Antibody substitutions at a helical site on Vibrio L-threonine 3-dehydrogenase

The target was a Vibrio sequence annotated as L-threonine 3-dehydrogenase, possibly just one domain of it. The site was mostly helical, with a few loop residues, and mixed exposed hydrophobic side chains with many charged ones.

Target sequence: MEFTEQDREVLYNLWMSQKAKRHLTQMDMAKRLGVGIVEFSEMIRGKGQLTTSFVTRFFQQLDIEPHTILPSLKRQVSPDNAVVYLQNRIIIDGDIQNVQVDGNQVIIDYCCKVAKLNTSKSTEK

Starting antibody Fv: VH: QVQLQQSGPRLVRPSQTLSLTCAISGDSITSSRIFWSWIRQSPSRGLEWLGRTYYRSVWPNDYAVSVKSRITVNPDTSRNQFTLQLNSVTPEDTALYYCARTEFVIGEGDLGFQYWGQGTLVTVSS VL: QSALTQPASVSGSPGQSITISCTGTSSDPVLLRYASWYQQHPDKAPKVLLYEVNNRLSGVSSRFSGSKSGNTASLTISGLQAEDQADYHCSSFDFSDTYVFGGGTKLTVL

Predicted structure:
């Protein structure tokens, strides 16, 4: 796998962003990756050969998917805006009266008949 | 032409906060590869890099260990400027303060501080 | 205390070559790999001459050159001229993503 000059620039900018967020030094990250500090420094600054092994471990340490970030790997995935569309289907044992969305919550009001107690019908609306 | 114009008070009392502003013209504070620093100079300590801010989707900071507990460097994107705040100053903080701009180019390296503000002599005394 | 040590002063006569040293005192083995050199005349901001040891910026005279051997970077000024009389600073970028400057060297042209 050959990484491009654009991949290197993205990798560097990501490192500069993430090290501050995570309070990491180059020495800390080199230790996590199992590489020498000189090797790490040269790879990040564009003077070393980027390998798949280095890139894979780098992104694993940051818990970031390289396919969402590196230009050369995005070509193997859908276009930008990697949004996952999910669907929850819920079966309600009763008559749904109202559905509301409140932030991350869905509030479903529903009623059901009780066999031993006949509830009065209600005109709702 | 990139130019850096400094402003701020020249006299600060001990224990107060030193605050300086650096206005940028000819470049954007959000430019990629660019870093925005504060550096000071005194006869006893020479040049002393204090810290920087830069834009990489967020605004990271790097600060010199000697001032890390007291320093804040903040961007102001709406005014295209950045500020230095140094808390709890003492007479040892008396110095000529500069803002400065560096650029890093992958494969070529850190190009050094090519652009400097005009300098602001800040005196800390009672 | 700076992690980079420079002599306090050096002197030379016009036409001579002089060298200013910058020695790392940090345990960081690559500190001087990223050395830069600045010239500063009185009452002016520093001006970068060299970056990454020996890369000259556009408009900097070829009389200024740099080298590195072990943990020491050097600035050499050949064909010394009166306008070279100034303060000279080395700097580097360390593994903690911070900059350090040497104490500075005053060059006197005799």
């Amino acid at each position: 796998m050959e990484f491009t000059e654009q991949d290197r620039e993205v990798l560097y900018n990501l490192w500069m962003s993430q090290k501050a967020k995570r309070h990491l030094t180059q020495m800390d990250m080199a230790k996590r990756l199992g590489v020498g500090i000189v090797e790490f420094s040269e790879m990040i600054r564009g003077k070393g050969q980027l390998t798949t092994s280095f890139v894979t471990r780098f992104f694993q340490q940051l818990d970031i998917e390289p396919h969402t970030i590196l230009p050369s790997l995005k070509r193997q995935v859908s276009p930008d805006n990697a949004v996952v569309y999910l669907q929850n289907r819920i079966i309600i044992d009763g008559d749904i009266q109202n559905v509301q969305v409140d932030g991350n919550q869905v509030i479903i009001d529903y009623c059901c008949k009780v066999a031993k107690l006949n509830t009065s019908k209600s005109t709702e609306k | 032409q990139v130019q850096l114009q400094q402003s701020g008070p020249r006299l600060v009392r001990p224990s107060q906060t030193l605050s300086l502003t650096c206005a940028i013209s000819g470049d954007s504070i959000t430019s990629s590869r660019i870093f925005w620093s504060w550096i000071r100079q005194s006869p006893s300590r020479g040049l002393e890099w204090l810290g920087r801010t830069y834009y990489r989707s967020v605004w990271p900071n790097d600060y010199a260990v000697s001032v890390k507990s007291r320093i804040t460097v903040n961007p102001d994107t709406s005014r295209n400027q950045f500020t230095l705040q140094l808390n709890s100053v003492t007479p040892e903080d008396t110095a000529l303060y500069y803002c400065a701009r560096t650029e890093f180019v992958i494969g070529e390296g850190d190009l050094g501080f090519q652009y400097w503000g005009q300098g602001t002599l800040v005196t800390v005394s009672s | 205390q700076s992690a980079l040590t420079q002599p306090a002063s050096v002197s030379g006569s016009p036409g001579q070559s002089i060298t200013i040293s910058c020695t790392g005192t940090s345990s960081d083995p690559v500190l001087l790999r990223y050395a830069s050199w600045y010239q500063q005349h009185p009452d002016k901001a520093p001006k970068v001459l060299l970056y990454e040891v020996n890369n000259r910026l556009s408009g900097v005279s070829s009389r200024f050159s740099g080298s590195k051997s072990g943990n020491t970077a050097s600035l050499t000024i050949s064909g010394l001229q009166a306008e070279d009389q100034a303060d000279y600073h080395c700097s580097s970028f360390d593994f903690s993503d911070t900059y350090v400057f040497g104490g500075g060297t005053k060059l006197t042209v005799l």

Residues are numbered sequentially along each chain, and antibody residues are marked VH or VL. Every structure and binding change here was a computational prediction, with nothing measured experimentally.

Round 1 made VH F35W in CDR-H1, which ranked worse than the starting design. VH Phe35 had rested against target Tyr12 and Met16. The tryptophan could not be placed reliably, but its larger ring may have been a poor fit for that space.

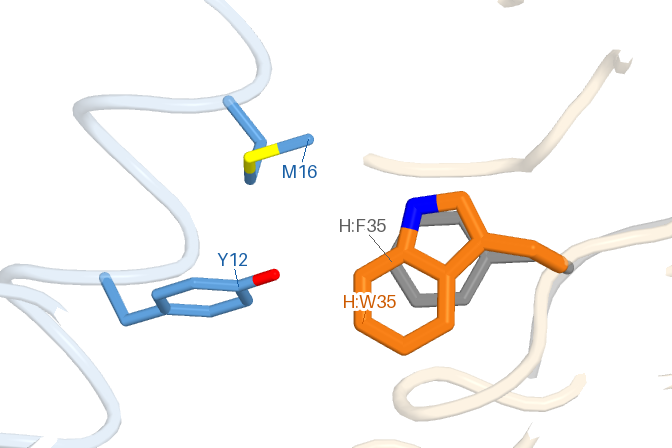
VH F35W beside target Tyr12 and Met16, with the old side chain gray, the new one orange and target residues blue. Throughout, dashed lines are the polar contacts of just the one model drawn; some don't hold up in repeat predictions, and the text doesn't count them.

Round 2 combined VL V30Y and VL Y34Q in CDR-L1 and came out far behind in the prediction. VL Val30 had touched target Val38, while VL Tyr34 hydrogen-bonded to target Ser41 and lay against Arg45. The new contacts were uncertain. Added bulk at the first position or loss of the ring at the second could have been responsible.

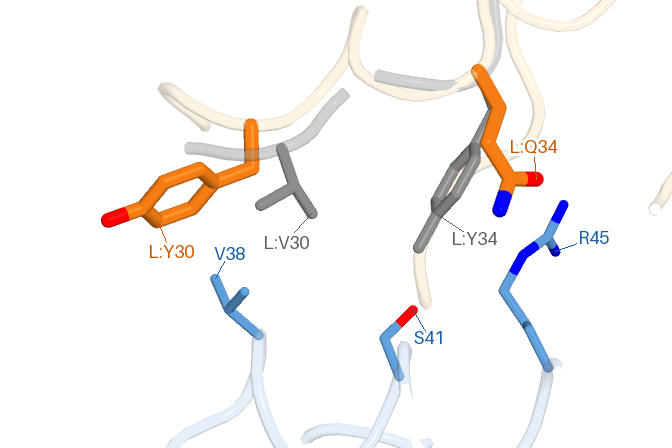
VL V30Y and Y34Q overlaid on the earlier pose, near target Val38, Ser41 and Arg45.

With VH R33H and VH G107T in round 3, predicted binding was greatly reduced. VH Arg33 had formed a salt bridge with target Glu9, and VH Gly107 in CDR-H3 had made a backbone-to-backbone hydrogen bond with target Arg45. No dependable geometry emerged. Histidine is shorter and mostly neutral, and threonine restricts the backbone, so either interaction might have suffered.

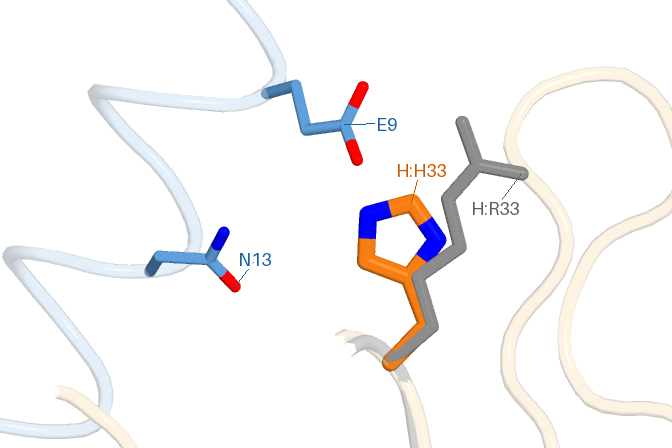
VH R33H overlaid on the earlier pose, with target Glu9 and Asn13.

Round 4 paired VH G109A in CDR-H3 with VL D94R in CDR-L3 and ranked far worse. The original residues had only grazed target Arg45 and Gln26, respectively, and the replacements had no reliable placement, so contacts did not explain the drop. Altered loop shape or added positive charge near a site rich in basic residues were possibilities.

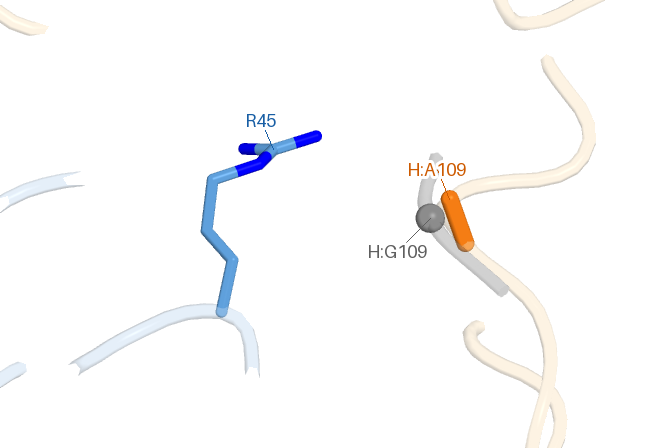
VH G109A superimposed on the earlier pose beside target Arg45.

In round 5, VH G107E with VH G109Q was predicted to bind much more weakly. Both glycines had sat by target Arg45, the first bonding to its backbone. The variant's arrangement was unclear, but two long side chains could have crowded this stretch of CDR-H3.

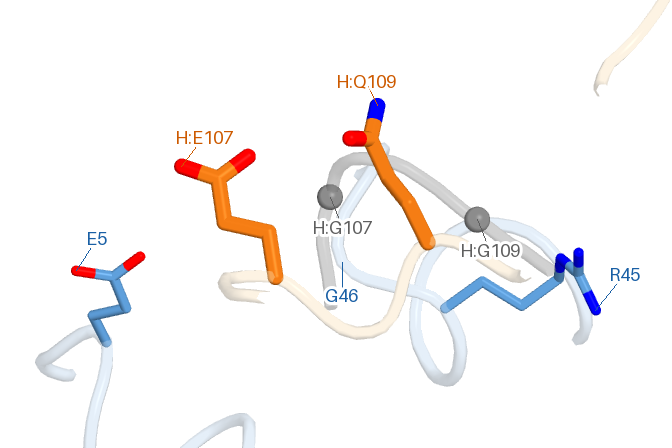
VH G107E and G109Q on the earlier pose, with target Glu5, Arg45 and Gly46.

Round 6 tested VH G107Q alone, and it ranked far worse. Although the glutamine's position was uncertain, replacing this glycine was enough for a large penalty. With the threonine and glutamate variants, this suggested that the backbone approach to target Arg45 needed glycine's small size or flexibility.

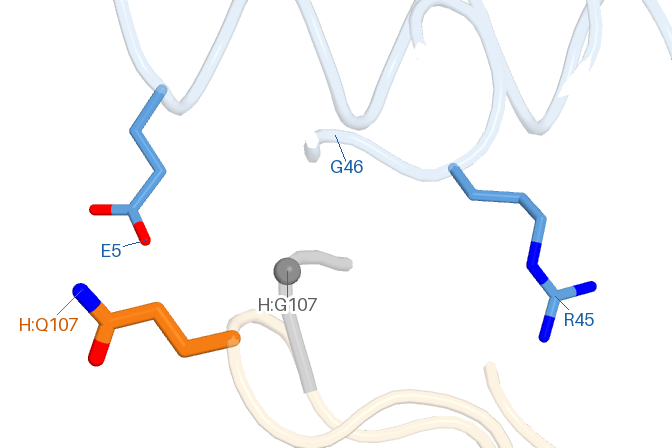
VH G107Q on the earlier pose, with target Glu5, Arg45 and Gly46.

VH Y54L, in CDR-H2, came out behind in the prediction in round 7. The tyrosine had leaned on target Met16 and hydrogen-bonded to Lys19. Leucine could not be confidently positioned, but it lacks both the flat ring and the hydroxyl, and either may have mattered. The starting design remained the incumbent.

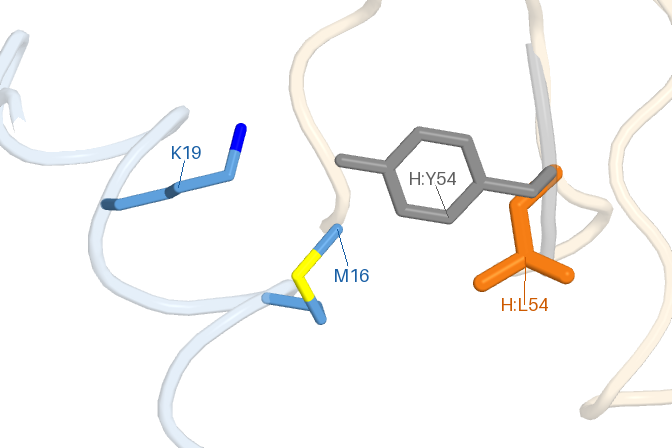
VH Y54L overlaid on the earlier pose near target Met16 and Lys19.

Round 8 combined VH I106V with VL V30D, and predicted binding was greatly improved. In CDR-H3, VH Ile106 had contacted target Arg8, Glu9, Tyr12 and Arg45, and valine kept the first three. VL Asp30 only brushed target Val38, where valine had packed, while VL Phe95 gained contact with that residue. A close approach between the like charges of VH Arg52 and target Lys19 disappeared, as did a salt bridge from VL Arg33 to target Glu42.

The smaller side chain may have let the loop settle differently, or the added acid may have suited the basic site, but neither substitution was tested alone. Both were carried forward in the new incumbent.

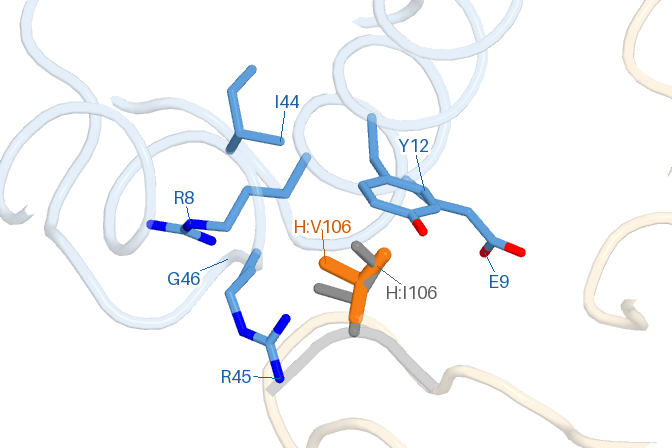
VH I106V among target Arg8, Glu9, Tyr12, Ile44, Arg45 and Gly46.

Round 9 introduced VH P60M and VL E52S and ranked far worse than that incumbent. VH Pro60 in CDR-H2 had touched target Ala20, and VL Glu52 in CDR-L2 had formed salt bridges with target Arg45 and Lys47. Neither replacement was modelled with confidence. Serine cannot supply that charge pairing, a plausible cost, though methionine's bulk could also have contributed.

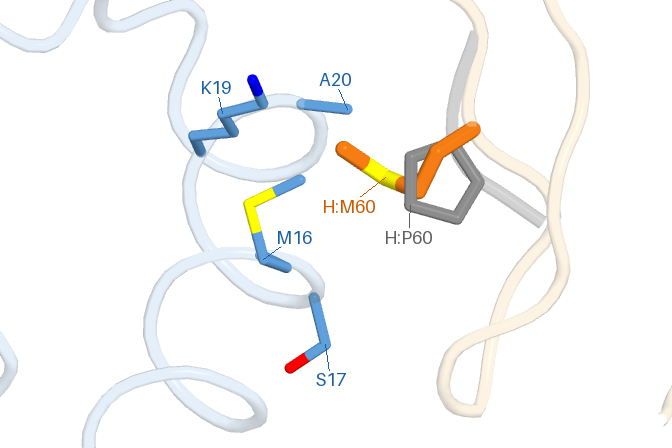
VH P60M beside target Met16, Ser17, Lys19 and Ala20.

VL R33D, in round 10, was predicted to bind much more weakly. In the incumbent this CDR-L1 arginine lay against target Val38. The aspartate's contacts were unresolved, but it may have lost that packing and been repelled by nearby target Glu42.

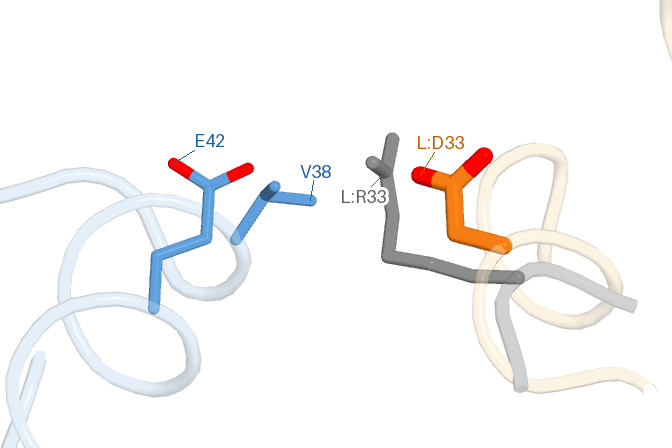
VL R33D with target Val38 and Glu42.

Round 11 tried VH F35V, which fell far behind in the prediction. Valine had no trustworthy placement and was probably too short to reach target Tyr12 and Met16 as phenylalanine had. Since tryptophan had also ranked worse, the position seemed to prefer a ring of intermediate size.

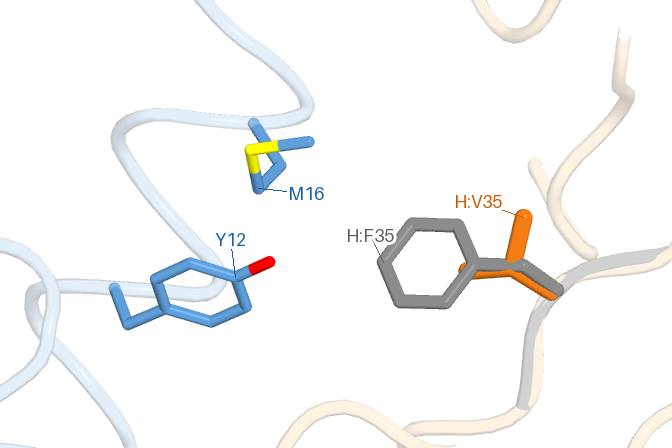
VH F35V superimposed on the earlier pose, with target Tyr12 and Met16.

Round 12 made VH R56S in CDR-H2 and ranked better. Arginine had hydrogen-bonded to target Asn13 and packed against it and Ser17. Serine bonded to the backbone of target Asn13 and still touched Ser17, while VH Arg33 gained a hydrogen bond to target Asn13 and contact with Tyr12. A compact polar residue may have left that arginine more room along the helix. This variant became the incumbent.

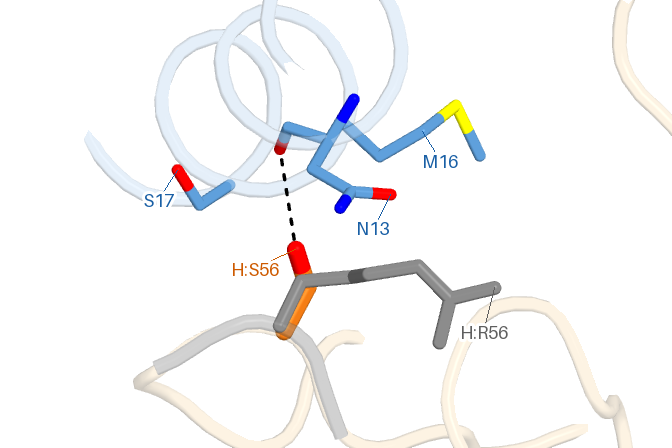
VH R56S beside target Asn13, Met16 and Ser17.

In round 13, VH S56H with VL E52Y sharply reduced predicted binding. Histidine kept the backbone bond to target Asn13, packed on Asn13, Met16 and Ser17, and added a hydrogen bond to Ser17. VL Tyr52 merely lay against target Lys47, giving up the salt bridges to it and Arg45. Elsewhere, VH Asp110 paired with target Arg45 and VL Arg33 with target Glu42, but VH Phe35, VH Val58 and VL Tyr34 lost contact with target Tyr12, Lys21 and Arg45, respectively. As in round 9, removing VL Glu52 was a likely cause, though never isolated.

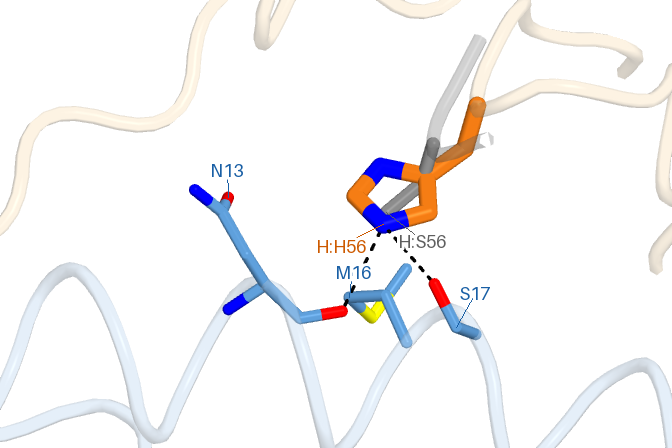
VH S56H beside target Asn13, Met16 and Ser17.

Round 14, VH P60G, came out ahead in the prediction. Glycine scarcely reached target Ala20, where proline had packed, but VH Tyr54 took up contact there. VL Asp94 gained a backbone hydrogen bond to target Gln26, and VL Phe95 a backbone-to-backbone bond with target Met27, while VH Phe35 lost contact with target Tyr12. A more flexible CDR-H2 may have allowed the Fv to reseat. The substitution joined the incumbent.

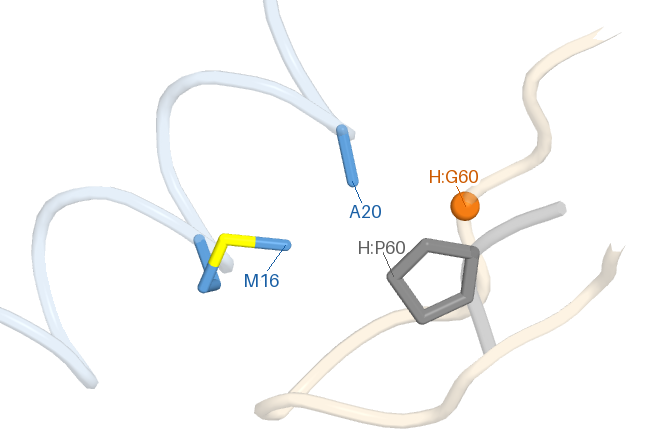
VH P60G near target Met16 and Ala20.

With VH V58N in round 15, predicted binding was essentially unchanged. This CDR-H2 valine had rested on target Ala20 and Lys21. Asparagine kept the latter contact and hydrogen-bonded to the side chain and backbone of target Ser17. VH Ser56 also gained a backbone bond to that serine, and VH Tyr54 touched target Lys19. The new bonds perhaps only repaid the lost packing and the cost of stripping water from polar groups. The incumbent kept valine.

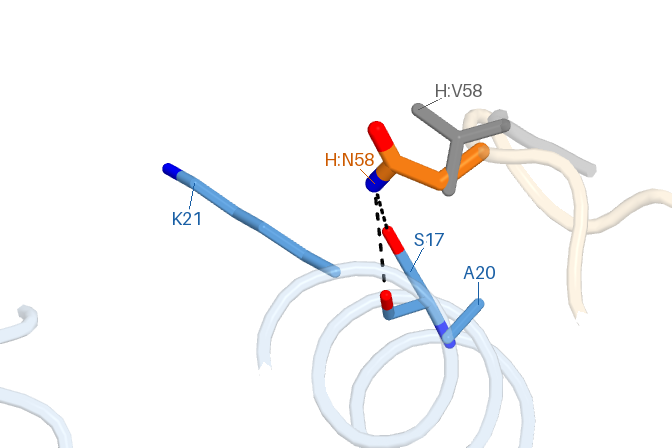
VH V58N with target Ser17, Ala20 and Lys21.

The best design overall was that of round 14, carrying VH R56S, VH P60G, VH I106V and VL V30D. It ranked far better than the start, and its interface was predicted with confidence.

Final Fv: VH: QVQLQQSGPRLVRPSQTLSLTCAISGDSITSSRIFWSWIRQSPSRGLEWLGRTYYSSVWGNDYAVSVKSRITVNPDTSRNQFTLQLNSVTPEDTALYYCARTEFVVGEGDLGFQYWGQGTLVTVSS VL: QSALTQPASVSGSPGQSITISCTGTSSDPDLLRYASWYQQHPDKAPKVLLYEVNNRLSGVSSRFSGSKSGNTASLTISGLQAEDQADYHCSSFDFSDTYVFGGGTKLTVL

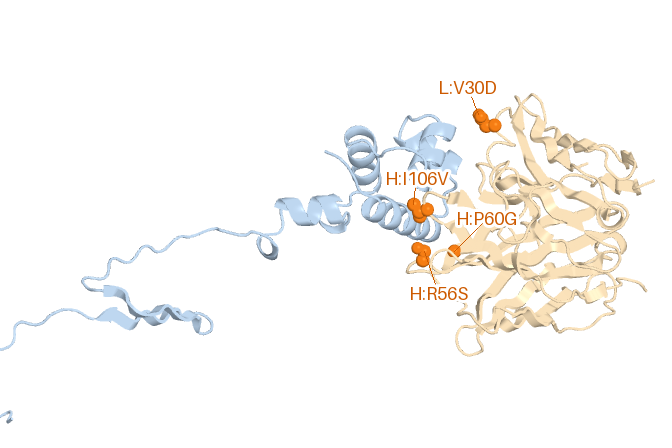
The whole final complex, with the target pale blue, the Fv pale orange and side chains differing from the start as orange spheres.

For this target, the predictions favored aromatic contacts with well-placed acids around them. VH Phe35 and VH Tyr54 covered target Met16, VH Phe104 lay on target Tyr12 and Arg45, VL Tyr34 met target Ser41 and Arg45, and VL Phe95 covered target Ile37 and Val38. VL Glu52 paired with target Arg45 and Lys47, while VH Asp62 and VL Asp97 paired with target Lys19. Of these positions, only VH 35 and VH 54 were varied alone.

The predictions also favored small residues close to the target: glycine at VH 107 and VH 60, serine at VH 56, and valine at VH 106 together with aspartate at VL 30. They disfavored resizing VH Phe35, putting leucine at VH 54, reversing the charge of VL Arg33 and giving VH 107 a side chain. Every paired change that removed VL Glu52 or VH Gly109 also ranked far worse, and extra hydrogen bonds alone did not ensure a better rank.